A nanobody on a winged helix-turn-helix protein, read variant by variant

The surface at issue belongs to a winged helix-turn-helix protein from an unclassified Streptomyces, a member of a fold family best known for binding DNA. The sequence used may be one domain of a longer protein. The binder, a nanobody, covers mainly strands, together with a neighboring loop and the edge of a helix. This surface mixes two characters: greasy and aromatic side chains in one part, and a cluster of positive charges in another. All structures and all binding effects described here are computed predictions; nothing has been measured.

Target sequence: MQAQMAQRMQDKREVWCLYVCIIPGRVAEWPEHYWPASHRGIPTIGQRGRVLKKLGYRRTLGAEPWDWQETEGRGGRVKLFASTEVIADA

Starting nanobody: QVQLQESGGGLVQAGGSLRLSCTASGRTSSISVMGWFRQAPGKDREFVAAIIWSGSTSDNAGSVKGRFTISRDNAKNTVYLQMNSLKPEDTAVYYCAANLFYIFREDDNYAYWGQGTQVTVSS

Predicted structure:
């Protein structure tokens, strides 16, 4: 299964969110973590790893880089997304 | 690359129903989410509904909950927007969009867009 990290809109502000995609299932029940709007920069690999552990997950290949993608948003803004393979920590 | 084609728009009386279709072609295996957005004249584009491409989970905007249903036909690479109890306020161009990530409501995250189909609801 995948974990993904992207910016989501909360109260008219973009905030970083990391979530674990559990399919099939309800999106509202997916494990997720929001960084506060005051968080500066992209969450580090260490910060993402701590969040995954708190959510009950680990990366299947813990040394591998995250997969990054980009798209062009409104007004030519670059939007960044990251993904990694995970498994339940059991 | 993914191409999206909408169909099913048109003129309908208030209280009526329409079903919009969006057919995807190209590298459809890269799609995670399909969404519907709409834009009325002089207004910002707004989220309507989205579904996970596998067809197992969906999300609807509060403004259309209970009236609109998004669904998918796995065999046809097609998503549908069933619109019931239509109101003049639903008049807009409806756009189909595809997202490579599981982000539903933010239009900035959708990489591929259709050209739109007009829905007009008259009294």
């Amino acid at each position: 299964m995948q974990a993904q990290m992207a910016q989501r809109m909360q109260d008219k502000r973009e905030v970083w969110c990391l979530y674990v995609c559990i399919i099939p299932g309800r999106v509202a029940e997916w494990p997720e973590h929001y960084w506060p709007a005051s968080h500066r920069g992209i969450p580090t690999i260490g910060q993402r790893g701590r969040v995954l552990k708190k959510l009950g997950y680990r990366r299947t290949l813990g040394a591998e880089p995250w997969d990054w993608q980009e798209t062009e948003g409104r007004g030519g803004r670059v939007k960044l997304f990251a993904s990694t393979e995970v498994i339940a920590d059991a | 690359q993914v191409q999206l084609q909408e169909s099913g728009g048109g003129l309908v009386q208030a209280g009526g129903s329409l079903r919009l279709s969006c057919t995807a072609s190209g590298r459809t295996s890269s799609i995670s989410v399909m969404g519907w957005f709409r834009q009325a004249p002089g207004k910002d584009r707004e989220f309507v509904a989205a579904i996970i491409w596998s067809g197992s989970t969906s999300d609807n905007a509060g403004s259309v909950k209970g009236r609109f249903t998004i669904s998918r036909d796995n065999a046809k690479n097609t998503v549908y927007l069933q619109m019931n109890s239509l109101k003049p306020e639903d008049t807009a161009v409806y756009y189909c969009a595809a997202n490579l990530f599981y982000i539903f409501r933010e239009d900035d995250n959708y990489a591929y867009w259709g050209q739109g189909t007009q829905v007009t609801v008259s009294s």

Residues are numbered sequentially along each chain as shown, not by an antibody numbering scheme. In the starting model, the binder's third loop, CDR3, does most of the work. Its Phe101, Tyr102 and Ile103 lie against target residues including Gln4, Ala6, Tyr19, Cys21, Ile23, Trp30 and Phe81, while Phe104 rests on Val27. Further along the loop, Asp107 and Asp108 form salt bridges with target Arg74, though Asp108 also sits near the like-charged Glu14. From CDR2, Ile52 touches Ile23 and Trp30, and Thr57 hydrogen-bonds to the backbone of Gly25.

The first variant carries F104Y, in CDR3. If the binder undergoes this substitution, its complex with the target is predicted to form about as readily. Phe104 packs against target Val27; Tyr104 has no lasting contact. Ile52 now reaches Val27 but leaves Trp30, and Thr57 loses its hydrogen bond to Gly25. The added hydroxyl probably gains little beside a greasy valine. The starting design remains the current lead.

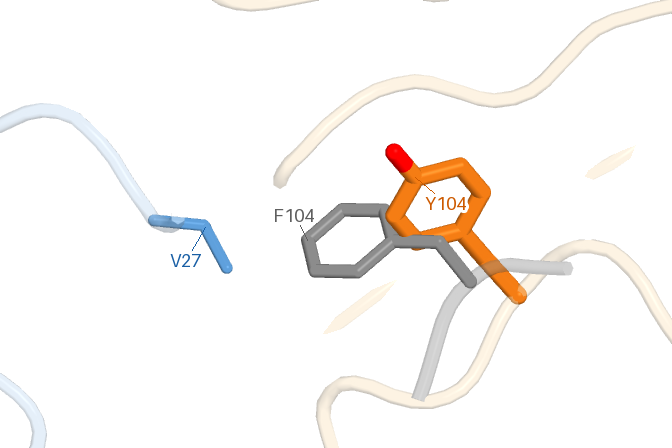
Close-up of F104Y, with the old side chain in gray, the new one in orange and target residue Val27 in blue. Dashes in these pictures mark polar contacts in a single prediction; some don't hold up in repeat predictions, and the text doesn't count them.

The next variant pairs E106I with N109T, both in CDR3. Predicted binding to the target under the pair is impaired. In the current lead, Glu106 lies against target Arg8 and Asn109 against Phe81. The model of the variant is too uncertain to say what replaces those contacts. Swapping an acid for a greasy side chain beside an arginine is a plausible cause, but the two changes are not separated. The lead stays.

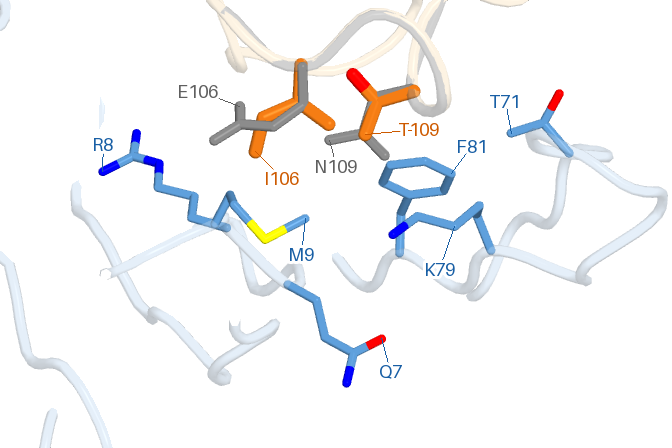
Close-up of E106I and N109T, laid onto the earlier design's pose, near target residues Arg8, Met9, Lys79 and Phe81.

S56T follows, in CDR2. Should it be adopted, the target is expected to be held equally tightly. Neither Ser56 nor Thr56 keeps a steady contact with the target, so one extra methyl group probably has little to act on. The lead is unchanged.

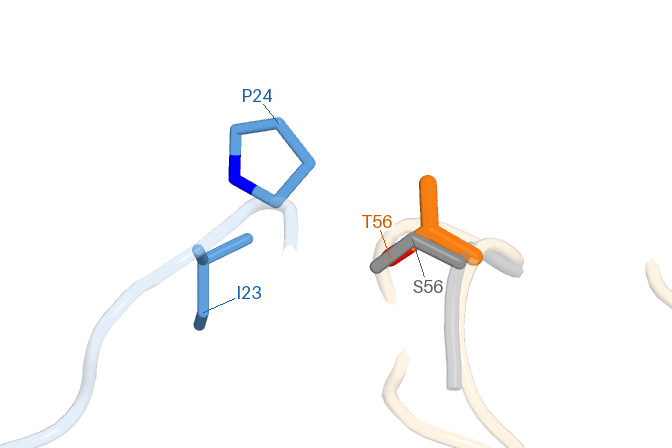
Close-up of S56T, with target residues Ile23 and Pro24.

Y102W alters the middle of CDR3. The change seems to hurt predicted binding. Tyr102 packs among target Gln4, Cys21, Ile23 and Trp30, and its backbone hydrogen-bonds to Gln4. With Trp102 the modelled placement is not dependable, so the fate of those contacts is unknown. The bulkier side chain may simply fit less well in a spot that tyrosine already fills. The lead keeps Tyr102.

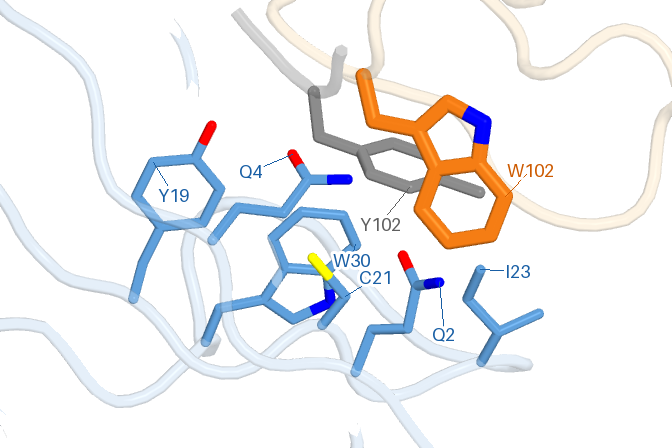
Close-up of Y102W, with target residues Gln4, Cys21, Ile23 and Trp30.

F104L returns to the position facing Val27. Against the target, this variant is likely better than the current lead. Leu104 makes only light contact with Val27, so the gain does not come from a stronger touch there. The changes lie elsewhere: Glu106 forms a salt bridge with target Arg8, Asp108 forms one with Lys79, and Asn109 hydrogen-bonds to Lys79, while Ile103 gives up Ala6. The smaller side chain may let the acidic residues pair better with the target's positive charges. F104L is carried forward into a new current lead.

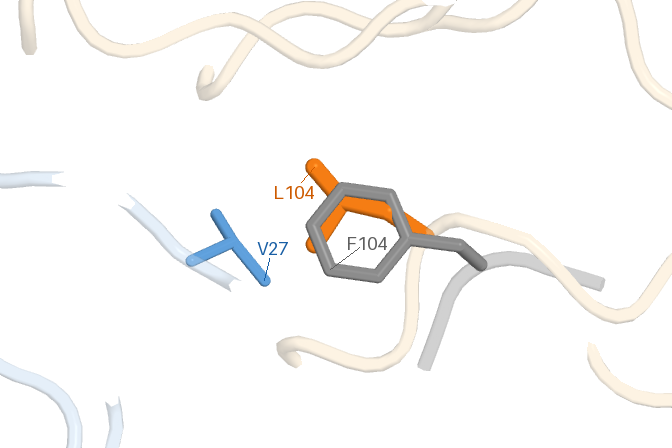
Close-up of F104L, with target residue Val27.

The next variant joins F101Y and D107S, both in CDR3. The thing to know about this pair is that it is predicted to weaken the interaction with the target greatly. Phe101 packs on target Ala6, Thr71 and Phe81, and Asp107 holds a salt bridge with Arg74. No trustworthy arrangement emerges for either replacement. Serine carries no charge to pair with Arg74, which may contribute, but the pair cannot assign the loss to one substitution. Both are dropped.

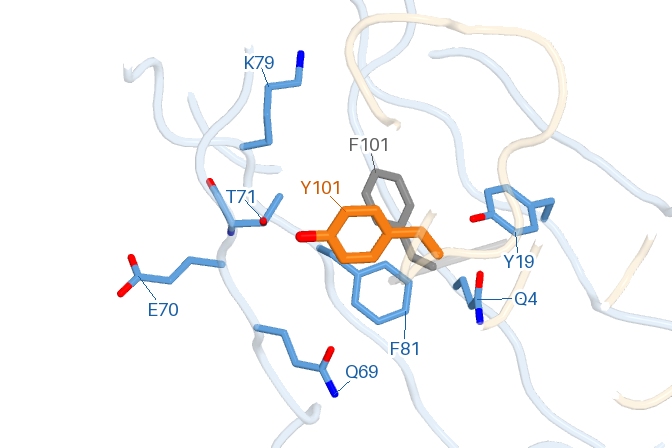
Close-up of F101Y, from the variant that also carries D107S, with target residues Thr71, Lys79 and Phe81.

I52V trims a CDR2 side chain. If the binder undergoes this substitution, its complex with the target is predicted to form less readily. Ile52 packs on target Ile23 and Trp30; Val52 only grazes Val27. The Tyr102 backbone gains hydrogen bonds to Arg8 and Tyr19, but Glu106 loses its salt bridge with Arg8, and Asp108 loses the one with Lys79. Valine is probably too short to fill the space between Ile23 and Trp30. Ile52 stays in the lead.

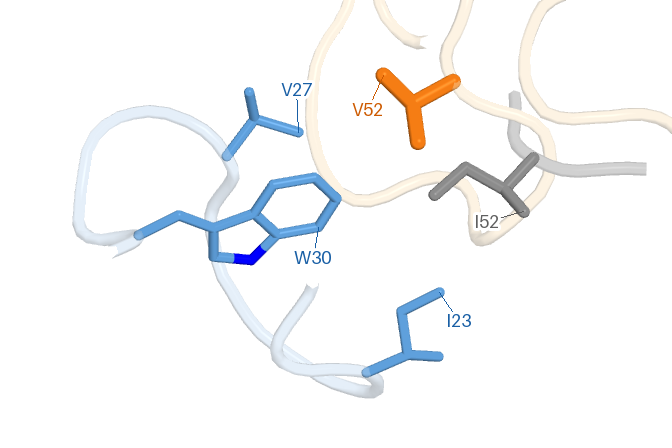
Close-up of I52V, with target residues Ile23, Val27 and Trp30.

I103V makes a similar small trim in CDR3. Predicted binding to the target is badly impaired. Ile103 lies against target Arg8 and Tyr19, and the model offers no reliable position for Val103. Since valine is also greasy, the missing bulk is the likelier problem. The lead retains Ile103.

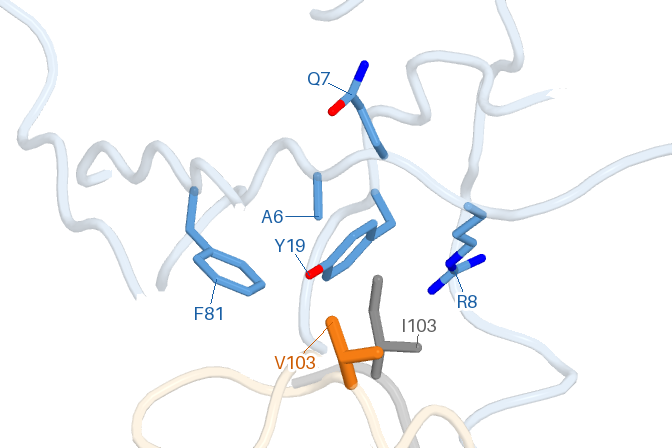
Close-up of I103V, with target residues Arg8 and Tyr19.

F101K puts a positive charge at the position touching Phe81. Should it be adopted, the target is expected to be held about equally tightly. Lys101 keeps the contact with Phe81 but gives up Ala6 and Thr71; the binder's Ala111 now reaches Thr71, and Asn109 loses its hydrogen bond to Lys79. The aliphatic part of lysine can probably stand in for some of the ring's greasy contact. The substitution is not adopted.

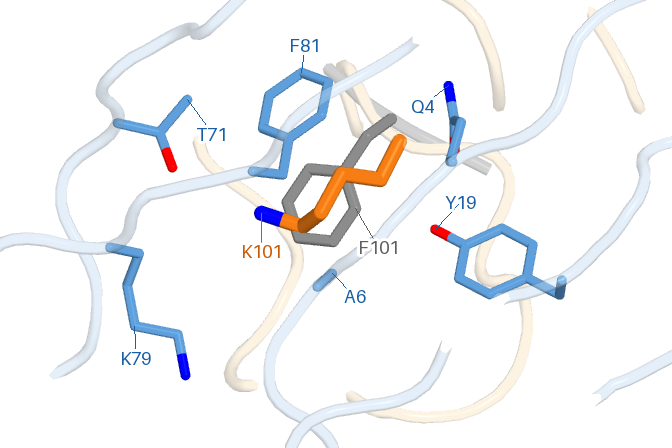
Close-up of F101K, with target residues Ala6, Thr71 and Phe81.

F101T places a small, polar side chain at the same position. The change seems to help, according to the prediction. Thr101 still packs on Phe81, although Ala6 and Thr71 are released and Asn109 again loses its hydrogen bond to Lys79. The contacts shrink rather than grow, so they do not explain the improvement; they suggest only that a large aromatic ring is not needed here. F101T joins F104L in the current lead.

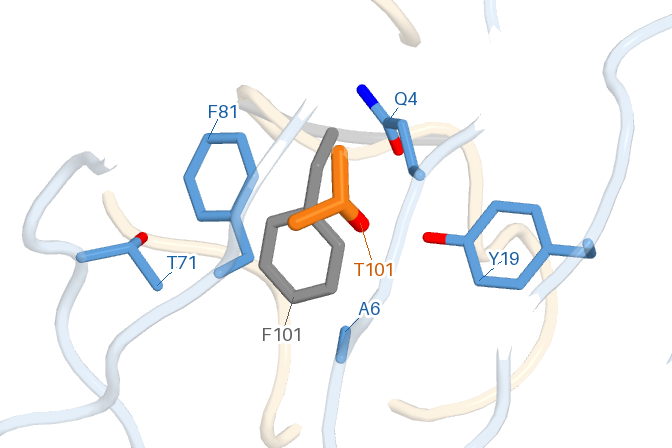
Close-up of F101T, with target residues Ala6, Thr71 and Phe81.

I103Y enlarges the side chain beside Arg8 and Tyr19. Against the target, this variant is likely far worse than the current lead. The contacts of Ile103 cannot be traced into the variant, whose modelled pose is unreliable. With valine also unfavorable here, the site probably suits a greasy side chain of isoleucine's size, and tyrosine is both larger and more polar. Ile103 remains.

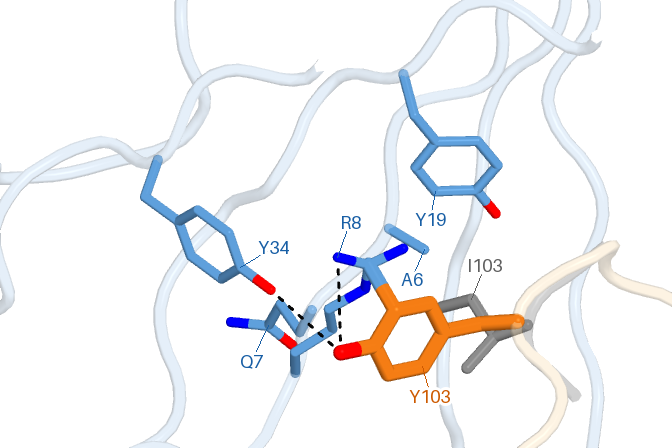
Close-up of I103Y, with target residues Arg8, Tyr19 and Tyr34.

The next variant combines T101I and Y110T in CDR3. The thing to know about the pair is that it is predicted to weaken the interaction with the target greatly. Thr101 packs on target Phe81, while Tyr110 only brushes Glu72. Neither new side chain is placed with confidence, and the modest starting contacts do not account for so large a loss. Nor can it be assigned to one of the two. The lead is kept.

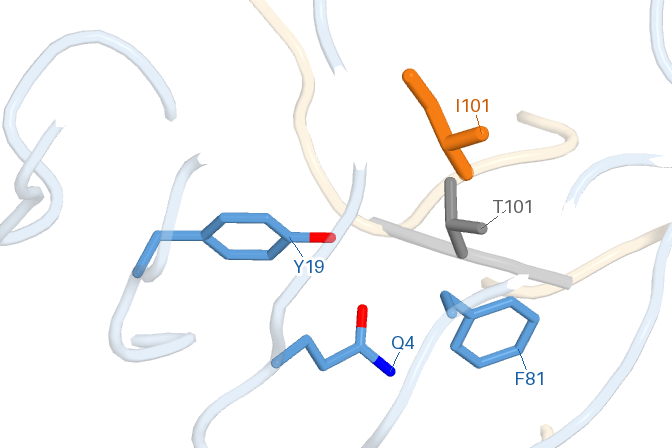
Close-up of T101I, from the variant that also carries Y110T, with target residues Gln4, Tyr19 and Phe81.

T57R in CDR2 is then joined with D107E in CDR3. If the binder undergoes both, its complex with the target is predicted to form less readily. Arg57 hydrogen-bonds to the backbone of Pro24 and packs on Gly25, but sits close to the like-charged Arg26. Glu107 merely grazes Arg74, where Asp107 has a salt bridge, and Glu106 loses its own with Arg8. Charge repulsion at one end and a weaker charge pair at the other may both matter; the shares are unknown. Neither substitution is kept.

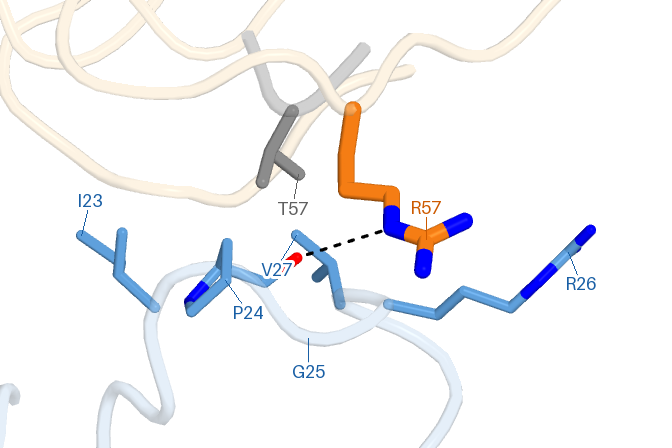
Close-up of T57R, from the variant that also carries D107E, with target residues Pro24, Gly25 and Arg26.

L104V shortens the side chain near Val27. Predicted binding to the target is preserved. Leu104 packs on Val27 and Val104 has no steady contact, but Ile52 reaches Val27 and Thr57 packs on Arg26. Glu106 loses its salt bridge with Arg8. The contact at Val27 is probably a minor one that neighbors can cover. The lead keeps Leu104.

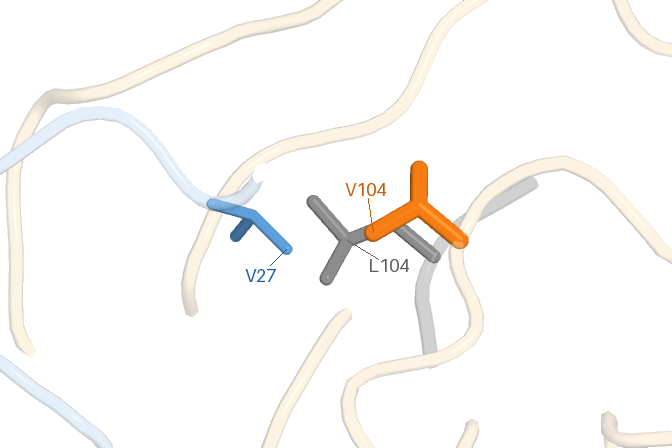
Close-up of L104V, with target residue Val27.

L100G and I103M come together in CDR3. Should both be adopted, the target is expected to be held much more weakly. Leu100 packs on target Phe81, and Ile103 on Arg8 and Tyr19; the variant's own contacts cannot be read with confidence. Glycine has no side chain to cover Phe81, which may be part of the loss, but methionine's share is not isolated. The lead is retained.

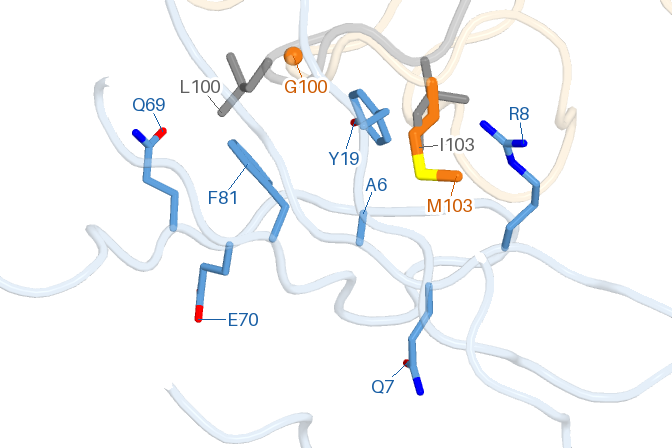
Close-up of L100G and I103M, with target residues Arg8, Tyr19 and Phe81.

N99S and N109W form the next pair in CDR3. The change seems to help greatly, by prediction. Position 99 has no steady target contact before or after. Asn109 only skims its neighbors, whereas Trp109 packs on Ala6, Gln7, Thr71, Lys79, Leu80 and Phe81 and hydrogen-bonds to the backbone of Gln7. Leu104 lets go of Val27. The large aromatic surface of tryptophan is the likely source of the gain, although N99S is not tested apart from it. Both substitutions enter the current lead.

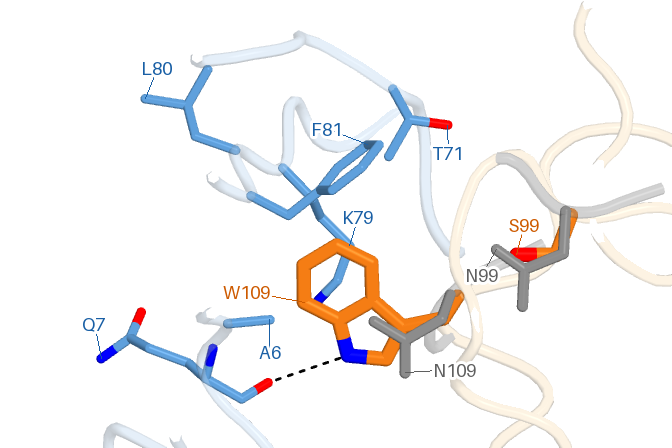
Close-up of N99S and N109W, with target residues Ala6, Gln7, Lys79, Leu80 and Phe81.

W109F keeps an aromatic ring at position 109 but makes it smaller. Against the target, this variant is likely worse than the current lead. Phe109 still packs on Ala6, Gln7 and Lys79, but Thr71, Leu80 and Phe81 are lost, as is the hydrogen bond to Gln7. Phenylalanine covers less surface and has no polar group to replace that bond, which fits the decline. Trp109 stays.

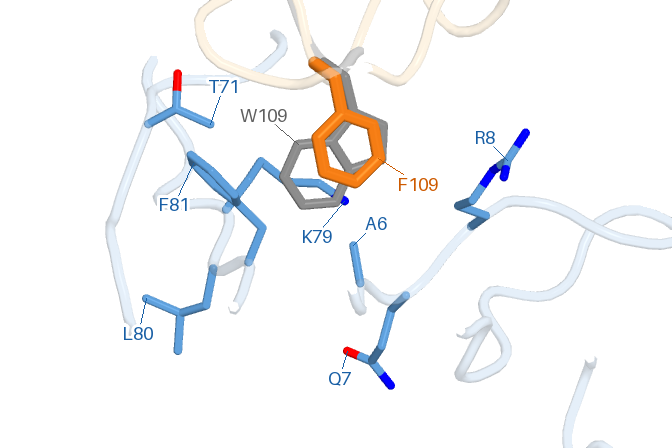
Close-up of W109F, with target residues Gln7, Thr71, Leu80 and Phe81.

T57R now appears by itself. The thing to know about it is that it is predicted to weaken the interaction with the target. Thr57 hydrogen-bonds to the backbone of Gly25; Arg57 bonds instead to that of Pro24 and packs on Pro24, again near Arg26. Leu104 regains Val27, but Glu106 loses its salt bridge with Arg8. Bringing a positive charge up to Arg26 is the probable cost. Thr57 is kept.

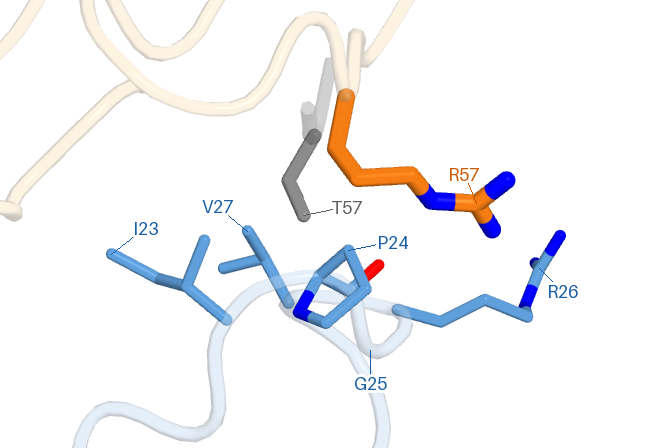
Close-up of T57R as a single substitution, with target residues Pro24, Gly25 and Arg26.

The overall best design is therefore the one carrying F104L, F101T, N99S and N109W, predicted to be far better than the starting nanobody.

Best design: QVQLQESGGGLVQAGGSLRLSCTASGRTSSISVMGWFRQAPGKDREFVAAIIWSGSTSDNAGSVKGRFTISRDNAKNTVYLQMNSLKPEDTAVYYCAASLTYILREDDWYAYWGQGTQVTVSS

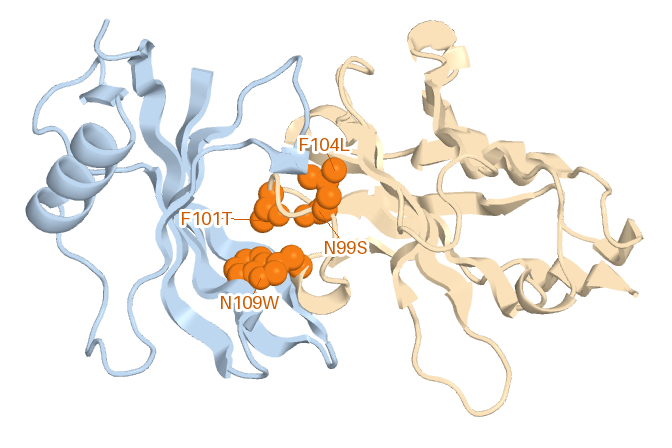
The whole final complex, with the target in pale blue, the binder in pale orange and the side chains that differ from the start as orange spheres.

What this target wants from a binder, as far as the predictions go, is a snug greasy center flanked by acids. They favor tyrosine at 102, among Gln4, Cys21, Ile23 and Trp30, and isoleucine at 103, against Arg8 and Tyr19, where valine and tyrosine each fare far worse. Isoleucine is also preferred over valine at 52, facing Ile23 and Trp30.

At 109 they favor a broad aromatic side chain that can also hydrogen-bond: tryptophan is predicted to outperform phenylalanine, though its gain over asparagine arrives together with N99S. Position 101 needs no large ring; threonine does better than phenylalanine or lysine, while tyrosine and isoleucine appear only in pairs that fail to improve the design. Position 104 is forgiving, with leucine preferred to phenylalanine and valine about equal to leucine.

Around Arg8, Arg74, Arg77 and Lys79, acids are the natural match. In the final model Glu106 pairs with Arg8, Asp107 with Arg74, and Asp108 with Arg77 and Lys79. The variants that alter 106 or 107 are all predicted to be worse, but each carries a second substitution, so this lesson is suggestive rather than settled. The clearest thing to avoid is a positive charge at 57, near Arg26: arginine is unfavorable there both alone and in company, and threonine, bonded to the backbone of Gly25, is the better choice.